# Nanobody designs against an Actinomadura nuclear transport factor 2 family protein

Target: MTADNKSIVQRALAELLQTGSVDALEPLLSDDFLHHRPDSTSKTKAEWLAAVQSALTPLAGMQVEIEHLLADGDHVVMHSRRRLPDGGPETAVIDIWRIDGGLIAECWETIEPAAQAAANLTWWEPVR

Starting nanobody, numbered sequentially along the chain: EVQLVESGGGLVQAGGSLRLSCVASGIVISLSSVAWYRQPPGNERDWVATISSRGIKYADSVKGRFTVSRDNAKNTLYLQMNSLEPEDTATYYCWDKAFEIWGQGTLVTVSS

Predicted complex (target, then binder):
């Protein structure tokens, strides 16, 4: 069961990267899918798929490595590193996925670009 | 089903070569760090080689003799073993870091 949920989220990412289209991703999401960001904003399934589709062009050739993939109950935590080709920018990403009935029902996503990581260590200090 | 299946082990004389394969199902190995380990008889499992987005690394004992590669289209990890020595006798396992799963292993016996 937990291995199945890990496979569902990894496949969603793999299909998106392989095809460059949200068409393979769409059937893996529940109809009431929600995607959450750390600023308390959320996107519906349609809004998120549109945002992902728009991002696929500037992200063409992005390399992804999953560092950790952990599962507990209906939730999967995916820790990945992503890098644009030819020495492009790199970021760490944490996604928490909730699986319901074999479909991806919810995601909480945090993104930390490598270039900002040192400055973020002092998040409590005012930005100058 | 999520699994890794090794094959290609067998009996080979010292100085010989073997190529091991590890076929992944339900896992996409291009998105993970994947590795070969080996367990000599009566010993603990030892790291052999890793292939990841940061490159390829080898244990000192196999550098220059073993080559790891992966074929993302076939979702398969390979280990080419050349100049085999009796000390290379072991059960060889592939491992996927993201899923933290092992294959069943394939036995390599190197006779002198």
């Amino acid at each position: 069961m937990t291995a199945d949920n890990k496979s569902i989220v990894q496949r969603a990412l793999a299909e998106l990267l392989q095809t460059g289209s949200v068409d393979a991703l769409e059937p893996l999401l529940s109809d009431d899918f929600l995607h959450h960001r750390p600023d308390s904003t959320s996107k519906t399934k349609a809004e998120w798929l549109a945002a992902v589709q728009s991002a696929l062009t500037p992200l063409a050739g992005m390399q992804v490595e999953i560092e950790h993939l952990l599962a507990d109950g209906d939730h999967v935590v995916m820790h990945s590193r992503r890098r644009l080709p030819d020495g492009g920018p790199e970021t760490a990403v944490i996604d928490i996925w909730r699986i319901d009935g074999g479909l991806i029902a919810e995601c909480w996503e945090t993104i930390e670009p490598a270039a900002q990581a040192a400055a973020n260590l002092t998040w409590w200090e005012p930005v100058r | 089903e999520v699994q890794l299946v090794e094959s290609g082990g067998g009996l080979v004389q010292a100085g010989g070569s073997l190529r091991l394969s590890c076929v992944a199902s339900g896992i996409v190995i291009s998105l993970s760090s994947v590795a070969w380990y080996r367990q000599p008889p009566g010993n603990e499992r030892d790291w052999v080689a890793t292939i990841s987005s940061r490159g390829i690394k080898y244990a000192d004992s196999v550098k220059g003799r073993f080559t790891v590669s992966r074929d993302n289209a076939k979702n398969t990890l390979y280990l080419q073993m050349n100049s085999l020595e009796p000390e290379d006798t072991a059960t060889y396992y592939c491992w996927d870091k993201a899923f933290e799963i092992w294959g069943q292993g394939t036995l390599v016996t190197v006779s002198s």

All structures and effects on binding here came from computation, not experiment.

## CDR1 and its neighbors along the target's strand

The first design made Leu31Val in the starting nanobody, which served as the initial reference. Leu31, in CDR1, packed against the target's helix (Leu13, Ala14) and strand (Val64, Ile66), with a backbone-to-backbone hydrogen bond to Ile66. The result was a looser predicted binder. Valine kept that bond and picked up Gln10 but lost Leu13 and Val64, so it was probably too short to fill the space between helix and strand.

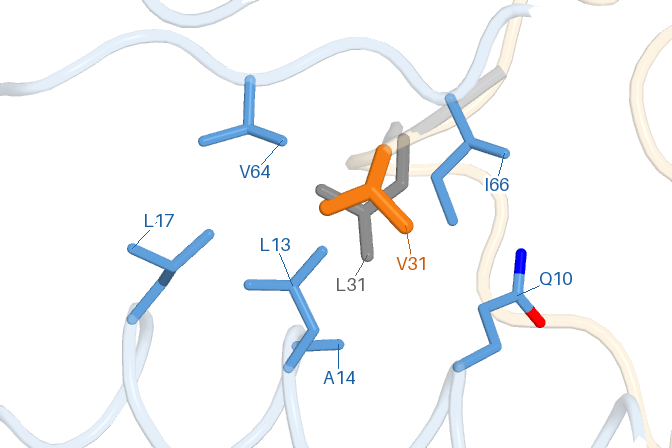
Leu31Val, with the old side chain in gray, the new one in orange, and target residues including Leu13, Ala14, Val64 and Ile66 in blue. Throughout, dashed lines are the polar contacts of just the one model drawn; the text follows the consensus of the predictions, so the two can differ.

Leu31Ser+Ser53Asp changed the same leucine along with CDR2's Ser53, which lay against the target's Glu65 and hydrogen-bonded to it through backbone and side chain. All told, this variant was predicted to bind far more weakly. No reliable pose emerged. Removing a hydrophobic anchor and placing an acid beside a glutamate could each have contributed.

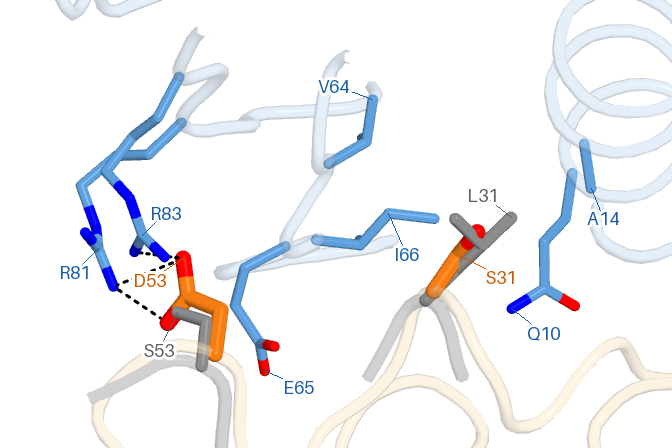
Leu31Ser+Ser53Asp with the target's Val64, Glu65 and Ile66.

Next came Ser32Leu+Ser52Leu+Ala98Gly. Both serines grazed the target's Glu65, and Ser32 also brushed Ile66, while Ala98 in CDR3 rested on Ile66 and paired its backbone with Leu69. The mutations left the modelled hold much looser. The binder's placement was too uncertain to interpret, though crowding by the leucines and a floppier CDR3 were both plausible.

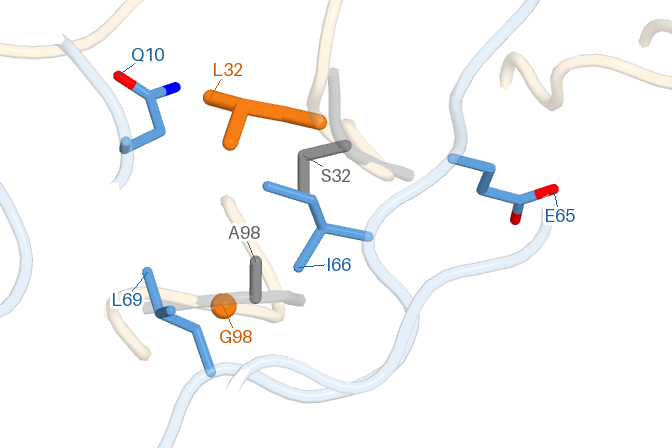
Ala98Gly and Ser32Leu with the target's Glu65, Ile66 and Leu69.

Leu31Ala+Phe99Met altered Leu31 together with CDR3's Phe99, which lay across the target's Lys6, Ser7, Gln10 and Leu69. Compared with the reference, predicted binding was weaker. Ala31 kept its backbone bond but packed only on Val64, and Met99 only on Lys6. The binder's Ala98 gained packing on Leu69, while its Gly26 lost a hydrogen bond to Ser7. Reduced packing at either mutated site could explain the decline.

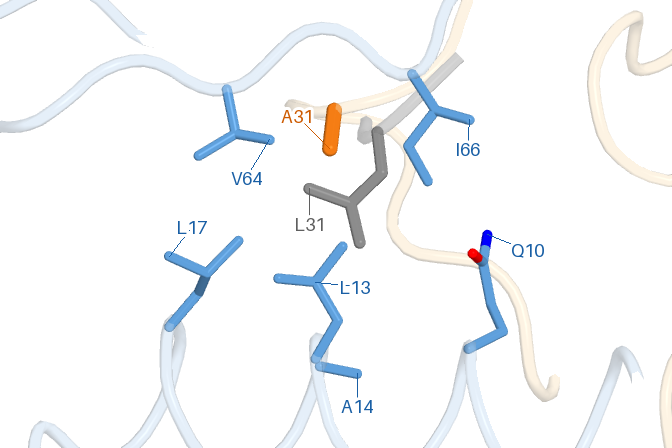
Leu31Ala with the target's Leu13, Ala14, Val64 and Ile66.

Ser53His replaced only the serine bonded to the target's Glu65. This design performed on par with the reference in the predictions. Histidine retained the backbone bond and the packing without the side-chain hydrogen bond, suggesting that the serine hydroxyl was replaceable.

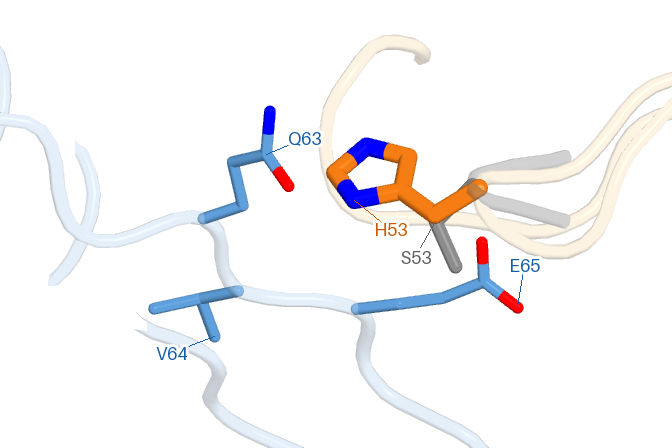
Ser53His with the target's Gln63, Val64 and Glu65.

## The helix face and the area around Glu65

In Gly26Glu+Val28Tyr+Ser52Pro, two mutations faced the target's helix. The Gly26 backbone had bonded to Ser7, and Val28 had packed on Gln10 and Ala14 with a backbone bond to Gln10. Ser52 had only skimmed Glu65. The resulting binder was predicted to be about as tight as the reference. Tyr28 added packing on Arg11 and a hydrogen bond to Glu15, Glu26 lost the Ser7 bond, and Pro52 made little contact. Gains and losses may have cancelled.

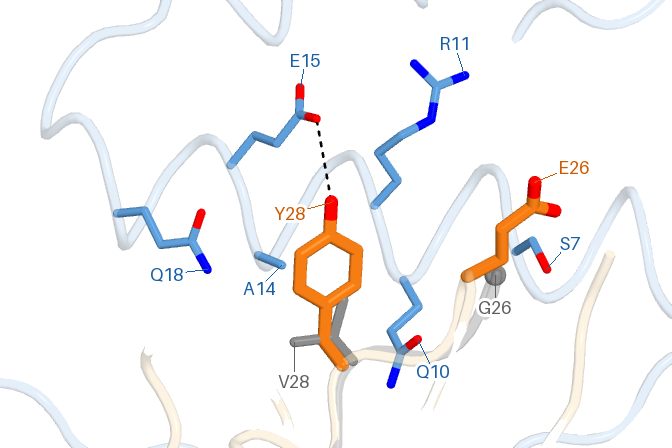
Val28Tyr and Gly26Glu with the target's Ser7, Gln10, Arg11, Ala14 and Glu15.

Leu31Val+Ser52Phe again shortened the leucine between helix and strand, and enlarged the serine beside the target's Glu65. Overall, computed binding was much weaker. Phe52 pressed on Glu65, Val31 lost its backbone bond to Ile66, and the binder's Ala98 moved its packing from Ile66 to Leu69. Since Leu31Val alone had cost less and kept that bond, the bulky ring probably pushed the backbones apart.

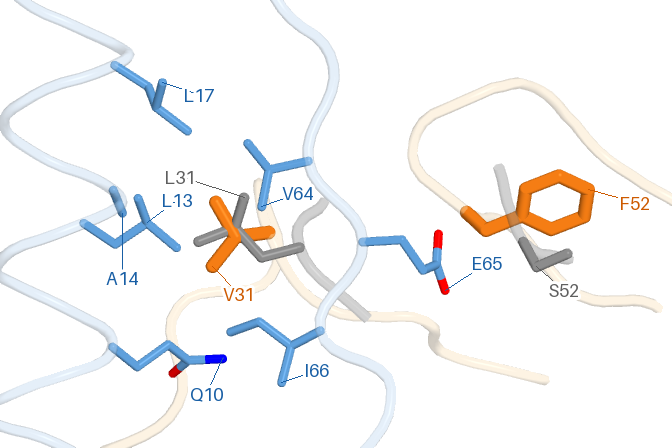
Leu31Val+Ser52Phe with the target's Ala14, Val64, Glu65 and Ile66.

Ser33Tyr changed another CDR1 serine that made only glancing contact with the target's Glu65. It loosened the predicted hold. Tyrosine did pack on Glu65, so the contacts did not explain the loss, although covering a carboxylate without giving it a polar partner can be costly.

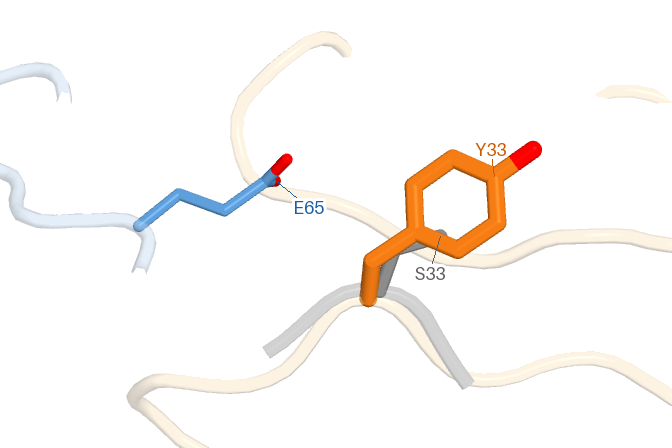
Ser33Tyr with the target's Glu65.

Val28Phe+Ser33Ala revisited the valine on the target's Gln10 and Ala14 and the serine near Glu65. Relative to the reference, the variant was predicted to bind tighter, and it became the new reference. Phe28 kept the valine's contacts and extended onto Arg11, whose long side chain offers a ring some nonpolar surface. Ala33 still hardly met Glu65, and the binder's Glu1 now sat near the like-charged target Asp4. The ring was the more visible gain, but neither mutation was tested alone.

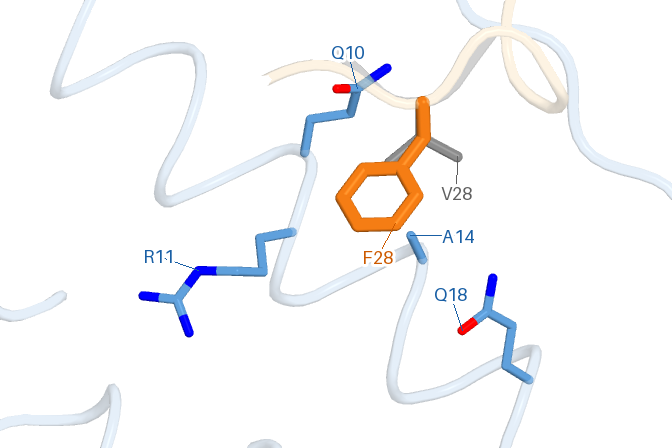
Val28Phe with the target's Gln10, Arg11, Ala14 and Gln18.

Arg54Lys addressed a CDR2 arginine that sat close to another positive charge, the target's Arg81. Against the target, it was modelled to do about as well as the reference. Lysine found no lasting contact, and the swap kept the positive charge, which may be why little changed.

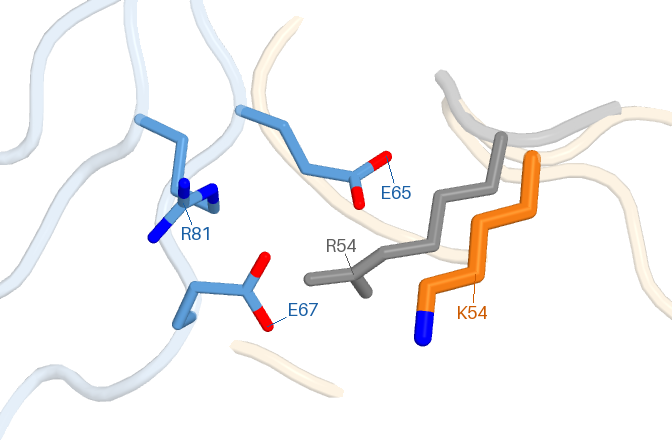
Arg54Lys with the target's Glu65, Glu67 and Arg81.

Leu31Val+Ser52Asp replaced the leucine spanning helix and strand and the serine bordering the target's Glu65. This gave a looser predicted binder. Val31 again missed Val64, and Asp52 put its negative charge against Glu65. The binder's Lys97 gained a salt bridge to that glutamate, while Ser53 stopped packing on it. Valine had been harmful by itself, so the aspartate's share was unclear.

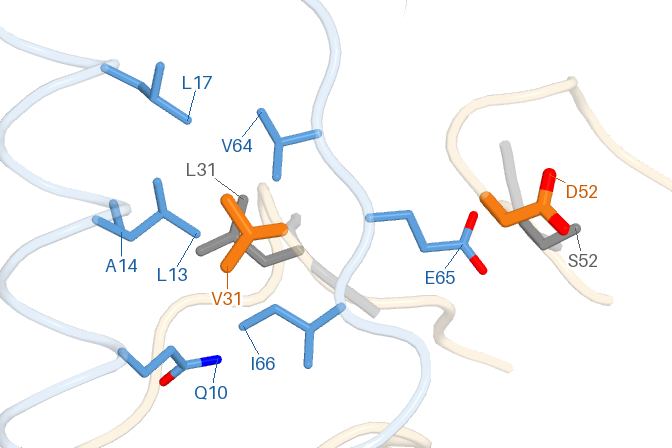
Leu31Val+Ser52Asp with the target's Leu13, Val64, Glu65 and Ile66.

## CDR3 and the other loops at the strand

Ser30Thr+Ala98Leu paired a CDR1 serine that brushed the target's Val64 with the alanine resting on Ile66. Taken together, the mutations weakened predicted binding. Thr30 stayed peripheral, while Leu98 packed on Ile66, His68 and Leu69 and made a backbone bond to Lys6. However, the salt bridge from the binder's Lys97 to the target's Glu67 disappeared. The larger residue may have displaced CDR3, costing more than its new contacts returned.

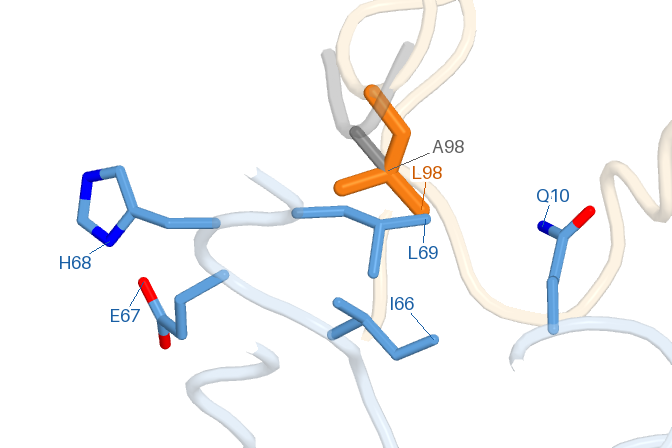
Ala98Leu with the target's Ile66, Glu67, His68 and Leu69.

Lys97His+Ala98Tyr+Phe99Trp rewrote the CDR3 residues responsible for that salt bridge, the Ile66 contact, and the packing on the target's Lys6, Ser7, Gln10 and Leu69. The computed hold became looser. His97 had no consistent partner, Tyr98 lay on Glu65 and Glu67 and hydrogen-bonded to Glu65, and Trp99 kept only Leu69. Contacts changed in the other loops too, suggesting a shifted pose whose gains did not replace the lost CDR3 interactions.

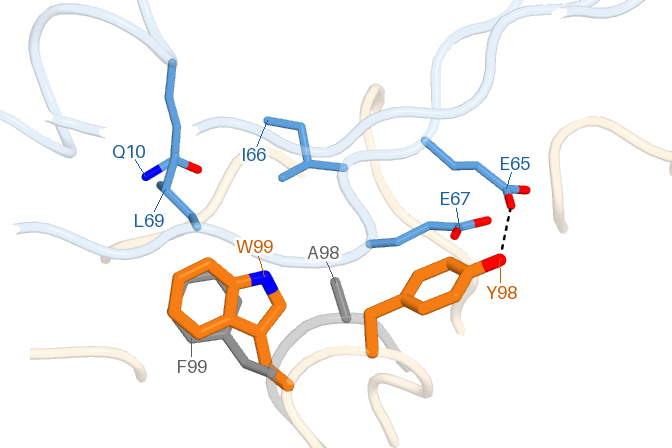
Phe99Trp and Ala98Tyr with the target's Gln10, Glu65, Ile66, Glu67 and Leu69, the old binder superimposed on the new pose.

Ser32Arg+Ala33Gly+Ser53Asn changed two residues at the fringe of the target's Glu65, plus the serine hydrogen-bonded to it. Set beside the reference, this variant was predicted to bind far more weakly. There was no dependable pose to inspect. As in the earlier design that enlarged Ser32, crowding was possible, but the accompanying mutations prevented assigning blame.

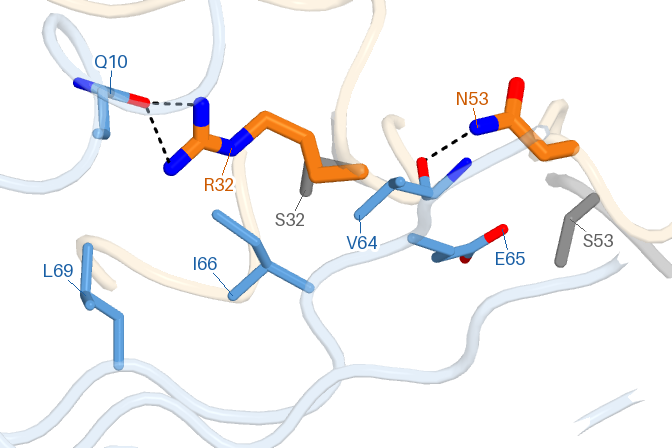
Ser53Asn and Ser32Arg with the target's Val64, Glu65 and Ile66.

## Loop contacts across strands and helix

Ser53Met acted alone on the serine whose contacts were confined to the target's Glu65. It outperformed the reference in the predictions and was carried forward. Methionine kept the backbone bond to Glu65, added one to Arg83, and packed across Gln63, Glu65, Arg81 and Arg83. These polar residues have nonpolar stems, and a long, flexible side chain could apparently lie over them, reaching surface that serine and histidine had not.

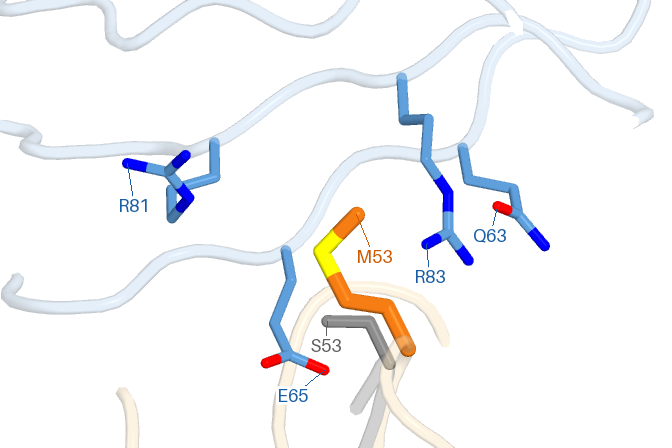
Ser53Met with the target's Gln63, Glu65, Arg81 and Arg83.

Ile27Gln changed a CDR1 residue that scarcely reached the target's Gln10. The resulting binder was predicted to be looser. Glutamine made just as little contact, and the binder's Arg54 even gained a salt bridge to the target's Glu90, so the contacts offered no explanation. Isoleucine may have helped support the loop's shape.

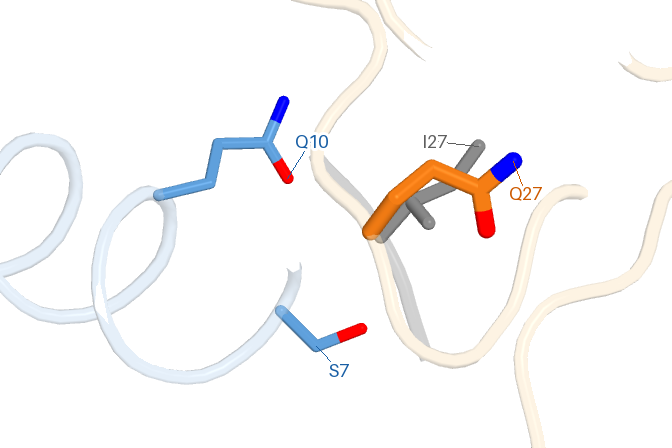
Ile27Gln with the target's Ser7 and Gln10.

Phe28Tyr+Ser30Met+Arg54Glu involved the ring on the target's Gln10, Arg11 and Ala14, the serine skimming Val64, and the arginine near Arg81. All told, the variant was predicted to bind more strongly, and it became the reference. Tyr28 kept the ring's contacts and hydrogen-bonded to Glu15, Met30 packed on Gln18, and Glu54 formed salt bridges with Arg81 and Arg83. Turning repulsion into attraction made chemical sense, but any of the three mutations could have contributed.

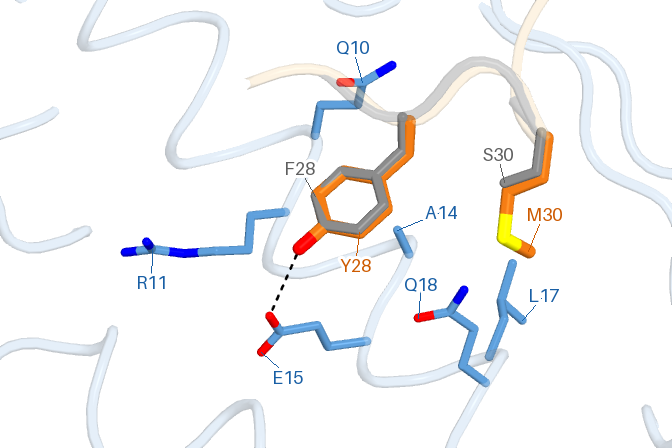
Phe28Tyr and Ser30Met with the target's Gln10, Arg11, Ala14, Glu15 and Gln18.

Leu31Met returned to the leucine seated among the target's Leu13, Ala14, Val64 and Ile66. It left the modelled hold about as it was, so leucine stayed. Methionine reproduced all that packing and the backbone bond. Unlike valine, it evidently had enough reach to fill the site.

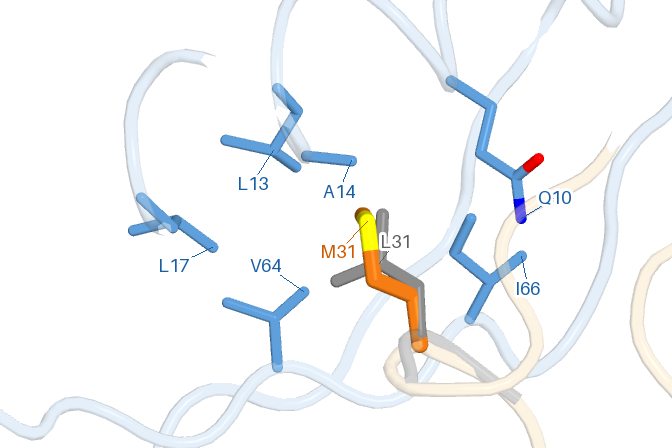
Leu31Met with the target's Leu13, Ala14, Val64 and Ile66.

Ala98Pro replaced the alanine lying on the target's Ile66. The variant and the reference were predicted to bind about equally, and alanine was retained. Proline kept the Ile66 contact, probably because it is also compact. Elsewhere, the binder's Tyr28 gained packing on Gln18 and its Met53 lost a contact with Val64.

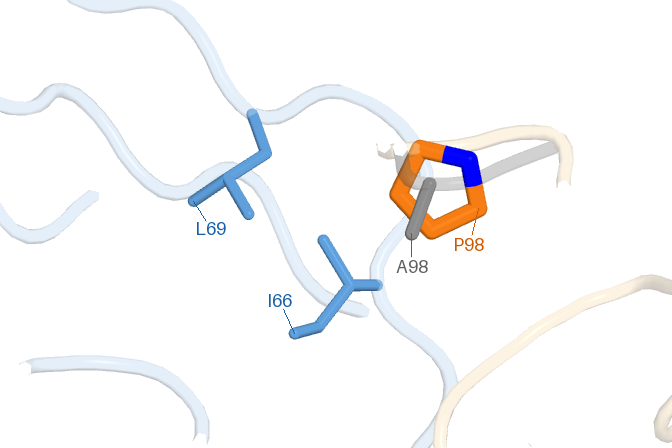
Ala98Pro with the target's Ile66 and Leu69.

## What the predictions favor

The best design overall was Val28Tyr+Ser30Met+Ser33Ala+Ser53Met+Arg54Glu relative to the start. It had a confidently modelled interface and far stronger predicted binding.

Final sequence: EVQLVESGGGLVQAGGSLRLSCVASGIYIMLSAVAWYRQPPGNERDWVATISMEGIKYADSVKGRFTVSRDNAKNTLYLQMNSLEPEDTATYYCWDKAFEIWGQGTLVTVSS

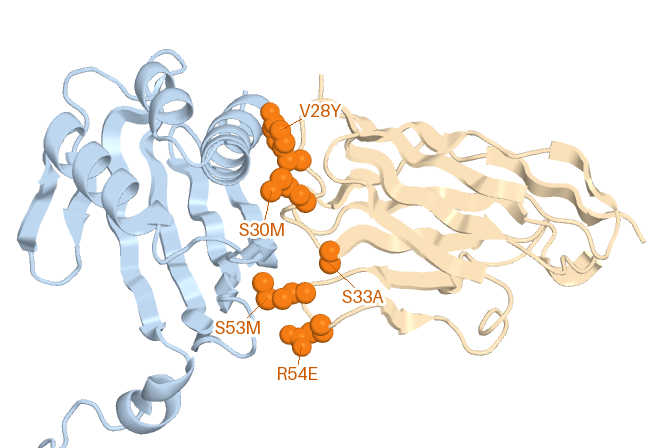
The whole final complex, with the target in pale blue, the binder in pale orange, and side chains that differ from the start as orange spheres.

The predictions favored a long hydrophobic residue, leucine or methionine, at binder position 31, filling the space between the target's Leu13, Ala14, Val64 and Ile66 while its backbone paired with Ile66. Along the helix, they favored an aromatic ring at 28 over Gln10, Arg11 and Ala14, with tyrosine also reaching Glu15. Met30 rested on Gln18, and the Gly26 backbone bonded to Ser7. The changes at 28, 30, 33 and 54 improved predicted binding only as parts of combinations, so their individual worth remained uncertain.

In CDR2, the clearest single gain was methionine at 53, spread over the target's Gln63, Glu65, Arg81 and Arg83, and an acid at 54 complemented those arginines. In CDR3, the preferred arrangement kept Lys97 paired with Glu67, compact alanine or proline at 98 on Ile66, and Phe99 bridging the helix and Leu69.

The predictions argued against shortening residue 31, making Ile27 polar, or putting large rings at 33 or 52 beside the target's Glu65. Designs that enlarged residue 32, put bulky side chains at 98, or placed acids at 52 or 53 also fared worse, though always with other mutations present. Added contacts tended to help when the backbone bonds, hydrophobic packing and CDR3 salt bridge stayed in place.